The binder described here, an antibody Fv, covers a surface of the bacterial protein MmcQ made up of helices from near both ends of the chain, a small piece of strand and the adjoining loops. This surface mixes charged and amide side chains with nonpolar ones.

Target sequence: MNQREMLLTYAAGQYGTSPEYLWKNFPSYAVLRHNNMRAKWYALIANVPKMKLGLKEAGNVEIANFKCIPELIGALRQDKNILPAYHMNKEHWITVVLDNNFPDDELCRLMEESYRLTE

Starting Fv: VH: QVQLVQSGAEVKKPGSSVKVSCKASGGNVQTYPLSWVRQAPGQGLEYLGEVRIKYSVPNYNKKFKGRVTITADKSTSTAYMELSSLRSEDTAVYYCARLPRAGIPPENQKNYWGQGTMVTVSS VL: DVVMTQSPLSLPVTLGQPASISCRSSQSLLARDGNNGLNWFQQRPGQSPRRLIYKASTRDSGVPDRFSGSGSGTDFTLKISRVEAEDVGVYYCMQLFYFPYTFGQGTKLEIK

Folding the sequences together gives this model.
């Protein structure tokens, strides 16, 4: 099971939400948002070029964007898999590279925190 | 099919701590959110928090912040709720439960409750 | 926190007669998918709670069809079409939409 599938399965089971694909030209971009009337985004899962993330390798990689408490972002970014947010506010969001090396338990913890912060 | 079996009754002094266990068996129980709910004698139900045993990701009711710790051990398929700094008003039956949310698919909509654990706080 | 208010809190009923319990939430429980995050529970004396209704109106498996739920948004009703002796207990509504999840105060159903 890849980490995209794990996160989508977690979100369906925990929150009762399904991914939304808002852009036909970017079919890998899966938006997760609240089922309440405010409908804020709590995660974005996407397949993006590594060069767009500042990585030196050719090819694409899966990422997930989560909202975080700003005070924790500096500590979180000490992990090699955690990057400045791609296409989101870098003061409030992070990007996690989904390379199957980052722990699944920590991904679920980050997504749960993002869910709580965007309620 | 799913069974939630809780640890036995406890008598505790004020200022101490209690740790209640909930052993979950059957089905996909480790991926379910397992909730903790309490009921003081003659009173209504109060939600404490939840955890998934497989991921050990707790979520707490802020009313109990700093006093409740919810943990899990996936090797034994057991969730734990620990309440510290006990007071007489913490005397209650403590339940673990599987409380599915509305948006979850019908096959996962089964509700289960443990038998309850009486915790009595007295001097 | 979402406040759940039940009425009545005490409900004496003659056997075979209908019963109705109201539950009001301080915030709408209606999701974008059209479902309401509202459950009804029964607690018989000395027992753990048992779910009767979820999504406001969906009867749980094994629950007799004399139990029905209705309502949407902030106002919800549990009805028992003909009360039987085994229906004695306390009934709770619970919202599972906004964390922390919250219960109504309970309605004690008794036979006159």
């Amino acid at each position: 099971m890849n980490q995209r599938e794990m996160l989508l399965t977690y979100a369906a089971g925990q929150y009762g939400t399904s991914p939304e694909y808002l852009w036909k030209n970017f079919p890998s971009y899966a938006v997760l948002r609240h089922n309440n009337m405010r409908a804020k985004w709590y995660a974005l899962i996407a397949n993006v070029p590594k060069m767009k993330l500042g990585l030196k390798e050719a090819g694409n990689v899966e990422i997930a964007n989560f909202k975080c408490i700003p005070e924790l972002i500096g500590a979180l970014r000490q992990d090699k898999n955690i990057l400045p947010a791609y296409h989101m506010n870098k003061e409030h969001w992070i990007t996690v590279v989904l390379d199957n090396n980052f722990p699944d338990d920590e991904l679920c913890r980050l997504m749960e925190e993002s869910y709580r912060l965007t309620e | 099919q799913v069974q939630l079996v809780q640890s036995g009754a406890e008598v505790k002094k004020p200022g101490s701590s209690v740790k209640v266990s909930c052993k979950a068996s059957g089905g996909n129980v480790q991926t379910y959110p397992l909730s903790w709910v309490r009921q003081a004698p003659g009173q209504g139900l109060e939600y404490l928090g939840e955890v998934r045993i497989k991921y050990s990701v707790p979520n707490y009711n802020k009313k109990f912040k700093g006093r409740v710790t919810i943990t899990a051990d996936k090797s034994t398929s057991t969730a734990y709720m620990e309440l510290s700094s006990l007071r007489s008003e913490d005397t209650a039956v403590y339940y673990c439960a599987r409380l599915p949310r509305a948006g979850i698919p019908p096959e996962n909509q089964k509700n289960y409750w443990g038998q309850g654990t009486m915790v009595t706080v007295s001097s | 926190d979402v406040v759940m208010t039940q009425s009545p809190l005490s409900l004496p009923v003659t056997l075979g007669q209908p019963a109705s319990i109201s539950c009001r939430s301080s915030q709408s429980l209606l999701a974008r998918d059209g479902n309401n995050g509202l459950n009804w529970f029964q607690q018989r004396p000395g027992q753990s709670p048992r779910r009767l209704i979820y999504k406001a109106s969906t009867r749980d498996s094994g629950v007799p069809d004399r139990f029905s739920g209705s309502g949407s948004g902030t106002d919800f009703t549990l009805k028992i079409s003909r009360v039987e002796a085994e229906d004695v207990g306390v009934y709770y509504c619970m919202q599972l939409f906004y964390f922390p999840y919250t219960f109504g105060q309970g309605t004690k159903l008794e036979i006159k």

Binder residues are marked heavy or light, and residues with neither label belong to MmcQ. Numbering is sequential along each chain and follows no antibody scheme. All structures and effects on binding are computed from a model's assessment of the interface, not measured. Each mutant is made from, and compared with, the best design so far, called the reference.

## Mutant 1: light Ala31

The first mutation is light alanine 31 to tyrosine, in CDR-L1. The starting Fv cannot be placed reliably on MmcQ, so the alanine has no assignable contacts. Predicted binding is reduced. The mutant's placement is also uncertain, leaving the loss unexplained.

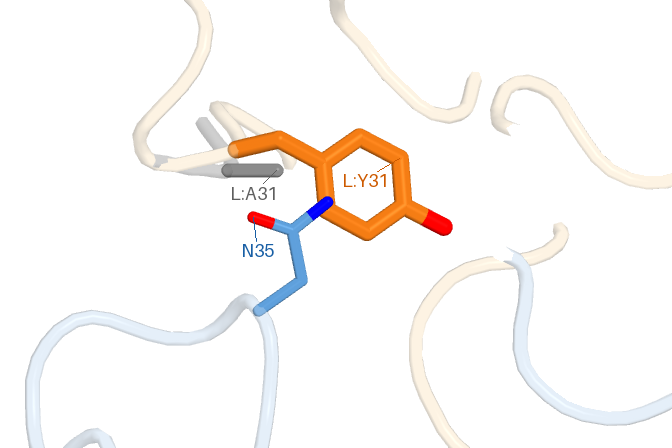
Light alanine 31 to tyrosine beside Asn35, with the old side chain in gray, the new one in orange and target residues in blue. Each close-up shows one of several predicted models, with close polar atoms joined by dashes; some don't hold up in repeat predictions, and the text doesn't count them.

## Mutant 2: light Arg32

Light arginine 32 to methionine removes a positive charge, of unknown partners, from the same loop. The mutant ranks worse. No dependable binding mode emerges to suggest why.

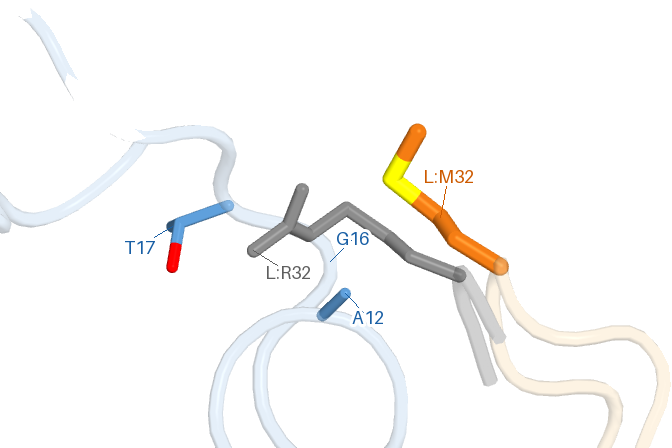
Light arginine 32 to methionine near Ala12, Gly16 and Thr17, with the reference superposed on the mutant's pose.

## Mutant 3: heavy Glu50

In CDR-H2, heavy glutamate 50 to threonine replaces an acid whose contacts are undefined with a shorter, neutral residue. This reduces predicted binding, and the complex remains too uncertain to interpret.

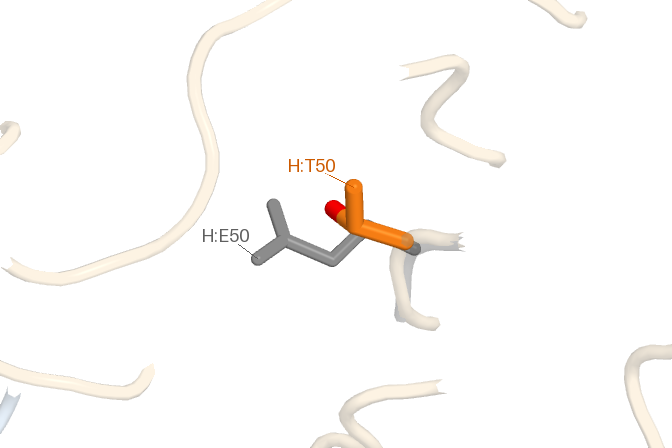
Heavy glutamate 50 to threonine, with the reference superposed on the mutant's pose and no target residue near enough to draw.

## Mutant 4: light Leu30

Light leucine 30 to isoleucine moves the branch point of a CDR-L1 side chain that has no established contacts. Although conservative, the mutation ranks worse. The Fv still lacks a settled position.

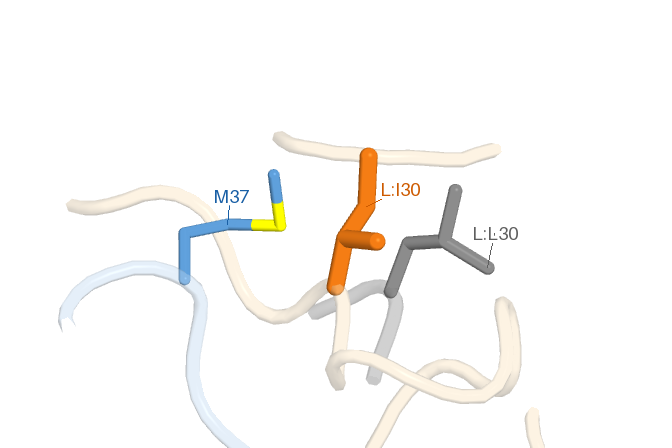
Light leucine 30 to isoleucine, shown with Met37.

## Mutant 5: heavy Arg52

Heavy arginine 52 to aspartate shortens a CDR-H2 side chain and reverses its charge; what the arginine touches is unresolved. Predicted binding is reduced. Without a trustworthy pose, no particular contact can be blamed.

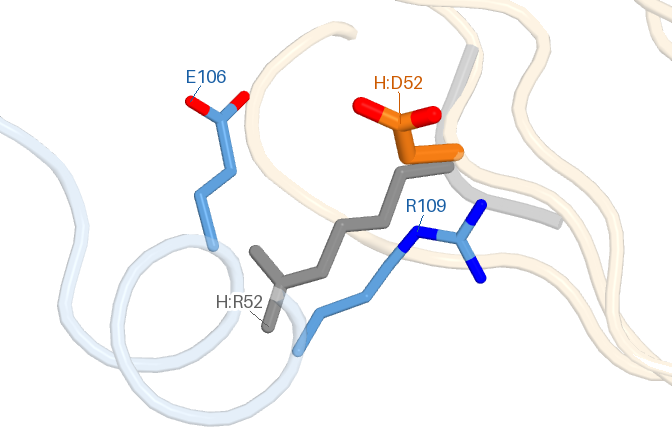
Heavy arginine 52 to aspartate near Glu106 and Arg109, with the reference superposed on the mutant's pose.

## Mutant 6: light Arg32

Light arginine 32 to tyrosine puts an aromatic ring in place of the charged group, whose partners are still undetermined. The result is a worse rank, again with no reliable structure to account for it.

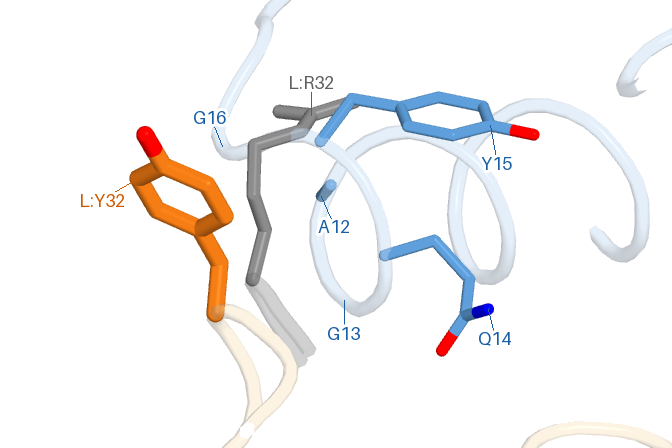
Light arginine 32 to tyrosine beside Ala12 through Gly16, with the reference superposed on the mutant's pose.

## Mutant 7: heavy Arg101

Heavy arginine 101 to tyrosine makes the same exchange in CDR-H3, where contacts are likewise unknown. The mutant ranks worse and its docking stays ambiguous. The starting Fv remains the reference.

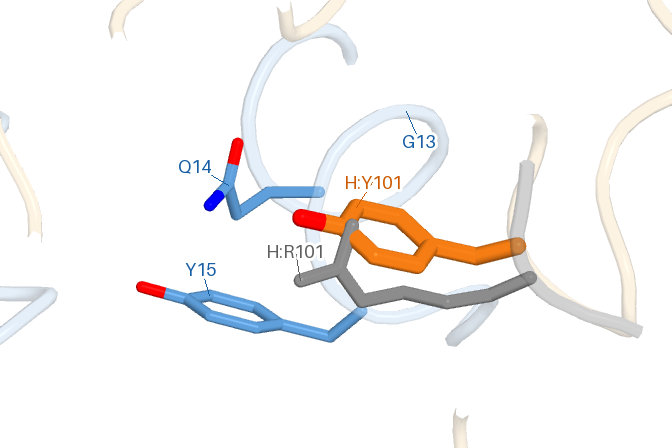
Heavy arginine 101 to tyrosine, shown with Gly13, Gln14 and Tyr15.

## Mutant 8: heavy Val57

Heavy valine 57 to tryptophan greatly enlarges a nonpolar CDR-H2 residue with no defined partners. Predicted binding is improved, and this mutant becomes the reference. The Fv now takes a credible pose, with the indole lying against Cys108 and Arg109. The added nonpolar surface may help seat the loop on this helix, although there is no reliable earlier pose for comparison.

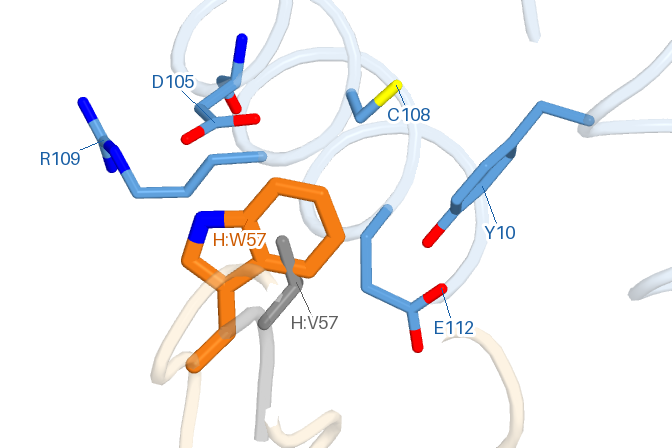
Heavy valine 57 to tryptophan among Tyr10, Asp105, Cys108, Arg109 and Glu112.

## Mutant 9: light Arg32

The mutation is light arginine 32 to isoleucine. In the new reference, the arginine forms a salt bridge with Glu20, a hydrogen bond to the backbone of His34 and a main-chain hydrogen bond with Asn35. It also rests against Asn35, Asn36, Ala39 and the similarly charged Arg33.

Predicted binding is greatly reduced, and the Fv loses its defined placement. A short, branched hydrocarbon cannot supply the arginine's polar side-chain interactions, which suggests that they anchor the light chain on these loops.

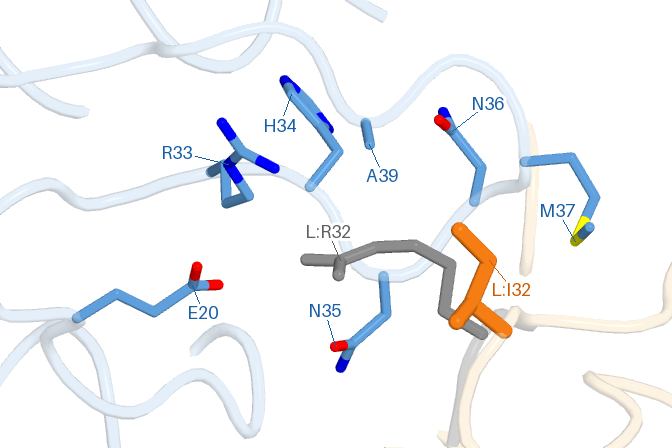
Light arginine 32 to isoleucine near Glu20, Arg33 through Met37 and Ala39, with the mutant superposed on the reference pose.

## Mutant 10: heavy Arg52

Heavy arginine 52 to asparagine replaces a residue that hydrogen-bonds to Gln14 and forms a salt bridge with Glu112. The mutant ranks better, and the mutation is carried forward.

The asparagine gives up the salt bridge but keeps a hydrogen bond to Gln14 and meets Tyr10. Nearby, heavy Tyr32 shifts from Gln14 to Gly13, heavy Pro33 reaches Gln14, and heavy Tyr55 reaches Met6. Heavy Thr31 loses its backbone hydrogen bond to Gln14, and heavy Asn59 leaves Arg116.

A compact amide probably lets the heavy loops fit the N-terminal helix more closely. Shortness alone seems insufficient, since aspartate ranks worse in the starting Fv. Its charge may be unwelcome near Glu112 and heavy Glu50.

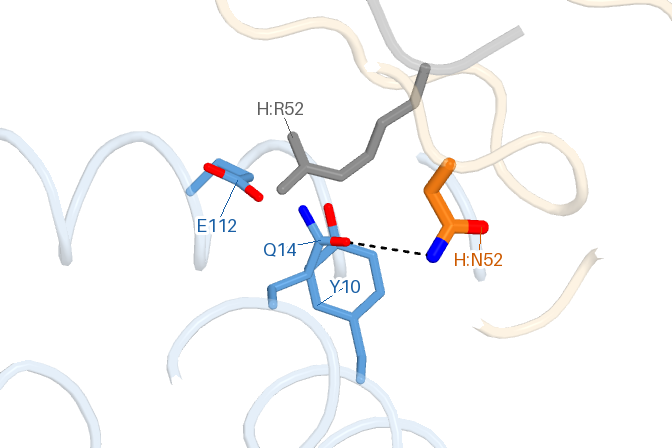
Heavy arginine 52 to asparagine, shown with Tyr10, Gln14 and Glu112.

## Mutant 11: heavy Trp57

Heavy tryptophan 57 to lysine substitutes a flexible cation for the ring, which now lies on Arg109 and Glu112. Predicted binding is reduced. The lysine touches only Glu112, while heavy Pro33 parts from Gln14 and heavy Asn52 from Tyr10. New contacts of heavy Tyr32 with Thr9 and heavy Arg101 with Tyr15 evidently do not compensate. The site appears to prefer nonpolar packing against Arg109 to another positive charge.

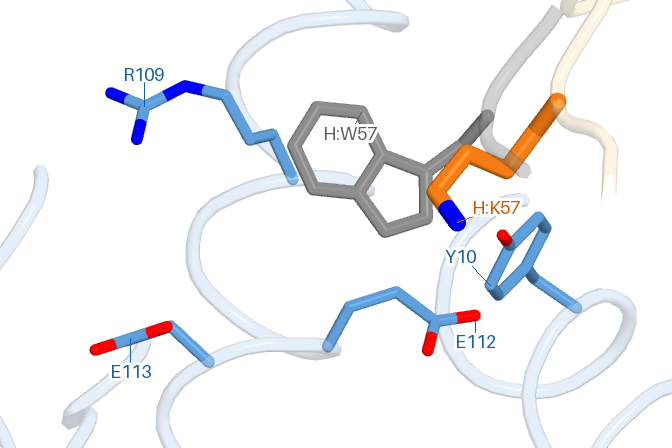
Heavy tryptophan 57 to lysine among Tyr10, Arg109, Glu112 and Glu113.

## Mutant 12: light Arg32

Light arginine 32 to histidine alters the residue that pairs with Glu20 and lies along Asn35, Asn36 and Ala39. The mutant ranks far worse and can no longer be positioned with confidence. Histidine is polar but shorter and mostly uncharged, so it probably cannot maintain the bridge to Glu20.

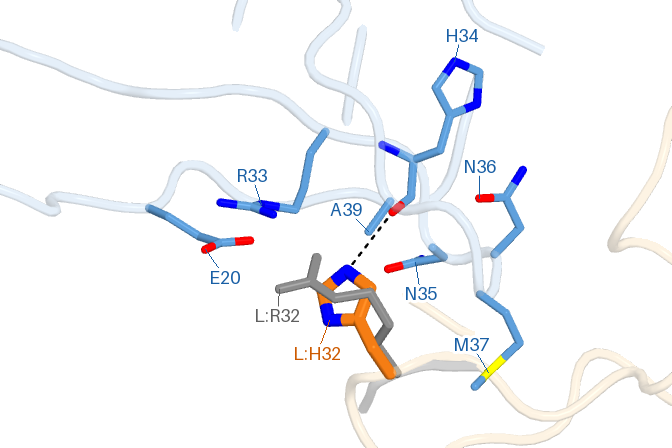
Light arginine 32 to histidine, shown with Glu20, Arg33 through Met37 and Ala39.

## Mutant 13: heavy Asn59

Heavy asparagine 59 to leucine removes a CDR-H2 amide that hydrogen-bonds to Glu112. The mutation reduces predicted binding. Leucine, similar in size, still touches Glu112 but cannot bond to it. Setting hydrocarbon beside a carboxylate in place of a hydrogen-bond donor is the likely cost.

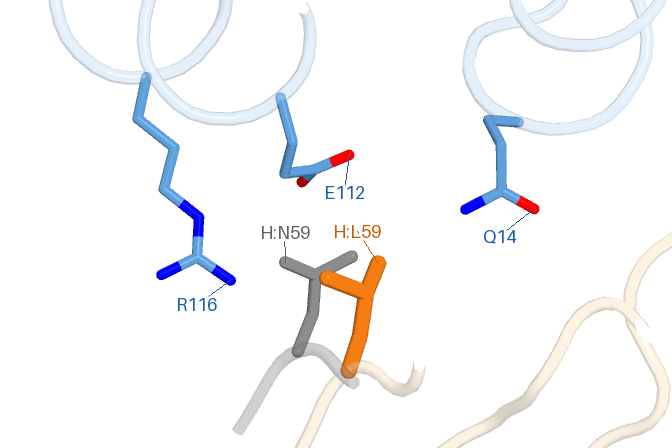
Heavy asparagine 59 to leucine, shown with Gln14, Glu112 and Arg116.

## Mutant 14: light Arg32

Light arginine 32 to lysine exchanges one cation for another at the position that engages Glu20 and the loop around Asn35. Predicted binding is sharply reduced. The Fv adopts a different pose, in which the lysine meets Ala12 and Gly16. Charge alone therefore seems inadequate; the site probably depends on the reach and hydrogen-bonding geometry of the flat guanidinium group.

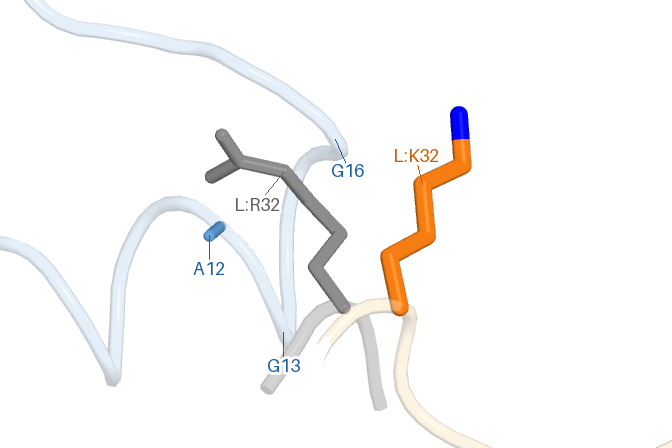
Light arginine 32 to lysine near Ala12, Gly13 and Gly16, with the reference superposed on the mutant's pose.

## Mutant 15: heavy Trp57

Heavy tryptophan 57 to valine restores the starting residue where the indole contacts Arg109 and Glu112. Predicted binding is improved, making this the reference. Valine retains both contacts and adds Cys108. Light Leu30 and light Arg32 both gain contact with Met37, although heavy Glu50 comes close to the like charge of Glu112.

Tryptophan thus ranks above valine alongside heavy Arg52, but below it alongside heavy Asn52. Plausibly, once the asparagine has reseated the loop, the smaller side chain fits the helix better.

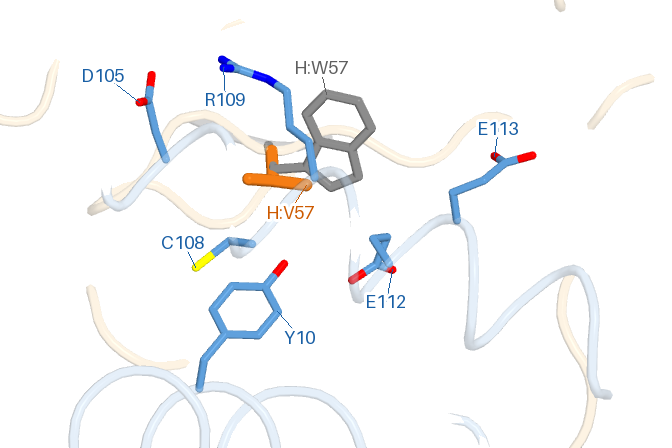
Heavy tryptophan 57 to valine among Tyr10, Asp105, Cys108, Arg109, Glu112 and Glu113.

## Mutant 16: heavy Lys54

Heavy lysine 54 to leucine removes the charge from a CDR-H2 residue that makes no persistent contact with MmcQ. Predicted binding is essentially unchanged, and the reference is kept. Leucine finds no lasting partner either, consistent with a position outside the interface.

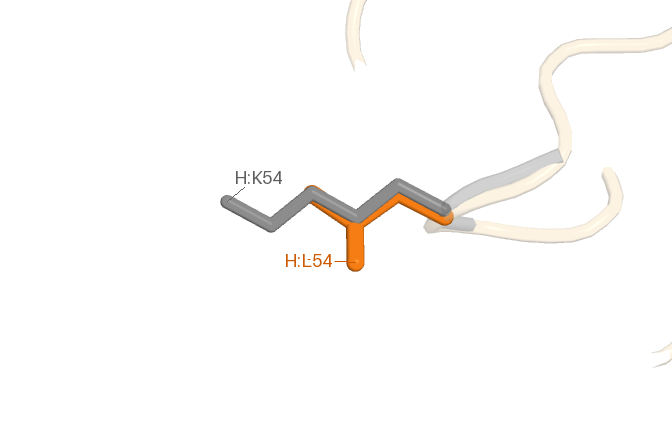
Heavy lysine 54 to leucine, with no target residue near enough to draw.

## Final design and interface preferences

The best design is mutant 15, which differs from the start only by heavy arginine 52 to asparagine. It ranks far better than the starting Fv, and its interface is predicted with moderate confidence.

Final Fv: VH: QVQLVQSGAEVKKPGSSVKVSCKASGGNVQTYPLSWVRQAPGQGLEYLGEVNIKYSVPNYNKKFKGRVTITADKSTSTAYMELSSLRSEDTAVYYCARLPRAGIPPENQKNYWGQGTMVTVSS VL: DVVMTQSPLSLPVTLGQPASISCRSSQSLLARDGNNGLNWFQQRPGQSPRRLIYKASTRDSGVPDRFSGSGSGTDFTLKISRVEAEDVGVYYCMQLFYFPYTFGQGTKLEIK

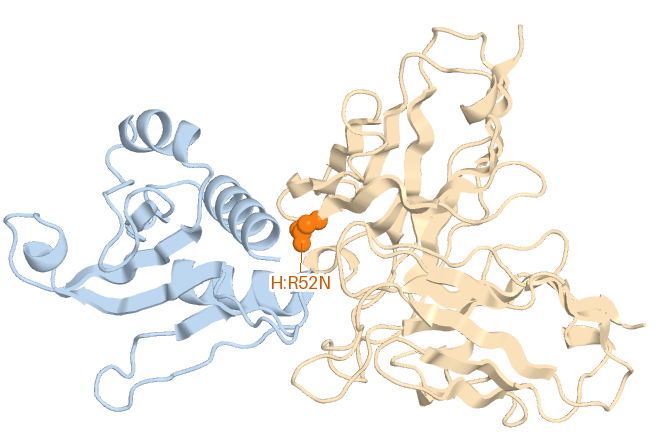
The final complex, with MmcQ in pale blue, the Fv in pale orange and heavy Asn52 as orange spheres.

On the loops of MmcQ, the predictions favor arginine at light position 32, pairing with Glu20 and bonding to the backbone of His34 and Asn35. Around it, light Leu30 meets Met37, light Ala31 meets Asn35, and light Phe97 and Tyr98 together cover Asn35, Asn36 and Glu119.

On the helices, they favor a small neutral amide at heavy position 52 for Tyr10 and Gln14, and a hydrogen-bonding residue at heavy position 59 for Glu112. Heavy position 57 is best nonpolar, and compact when heavy Asn52 is present. Heavy Glu50 also bonds to Gln14. Heavy Tyr55 spans both helices, and heavy Tyr32 and Pro33 cover Gly13 and Gln14, though these three positions are untested.

The predictions argue most strongly against replacing light Arg32, even with lysine. They also disfavor either charge at heavy position 52, lysine at heavy position 57 and leucine at heavy position 59. Added bulk calls for caution, because its predicted benefit can reverse when a neighboring residue changes.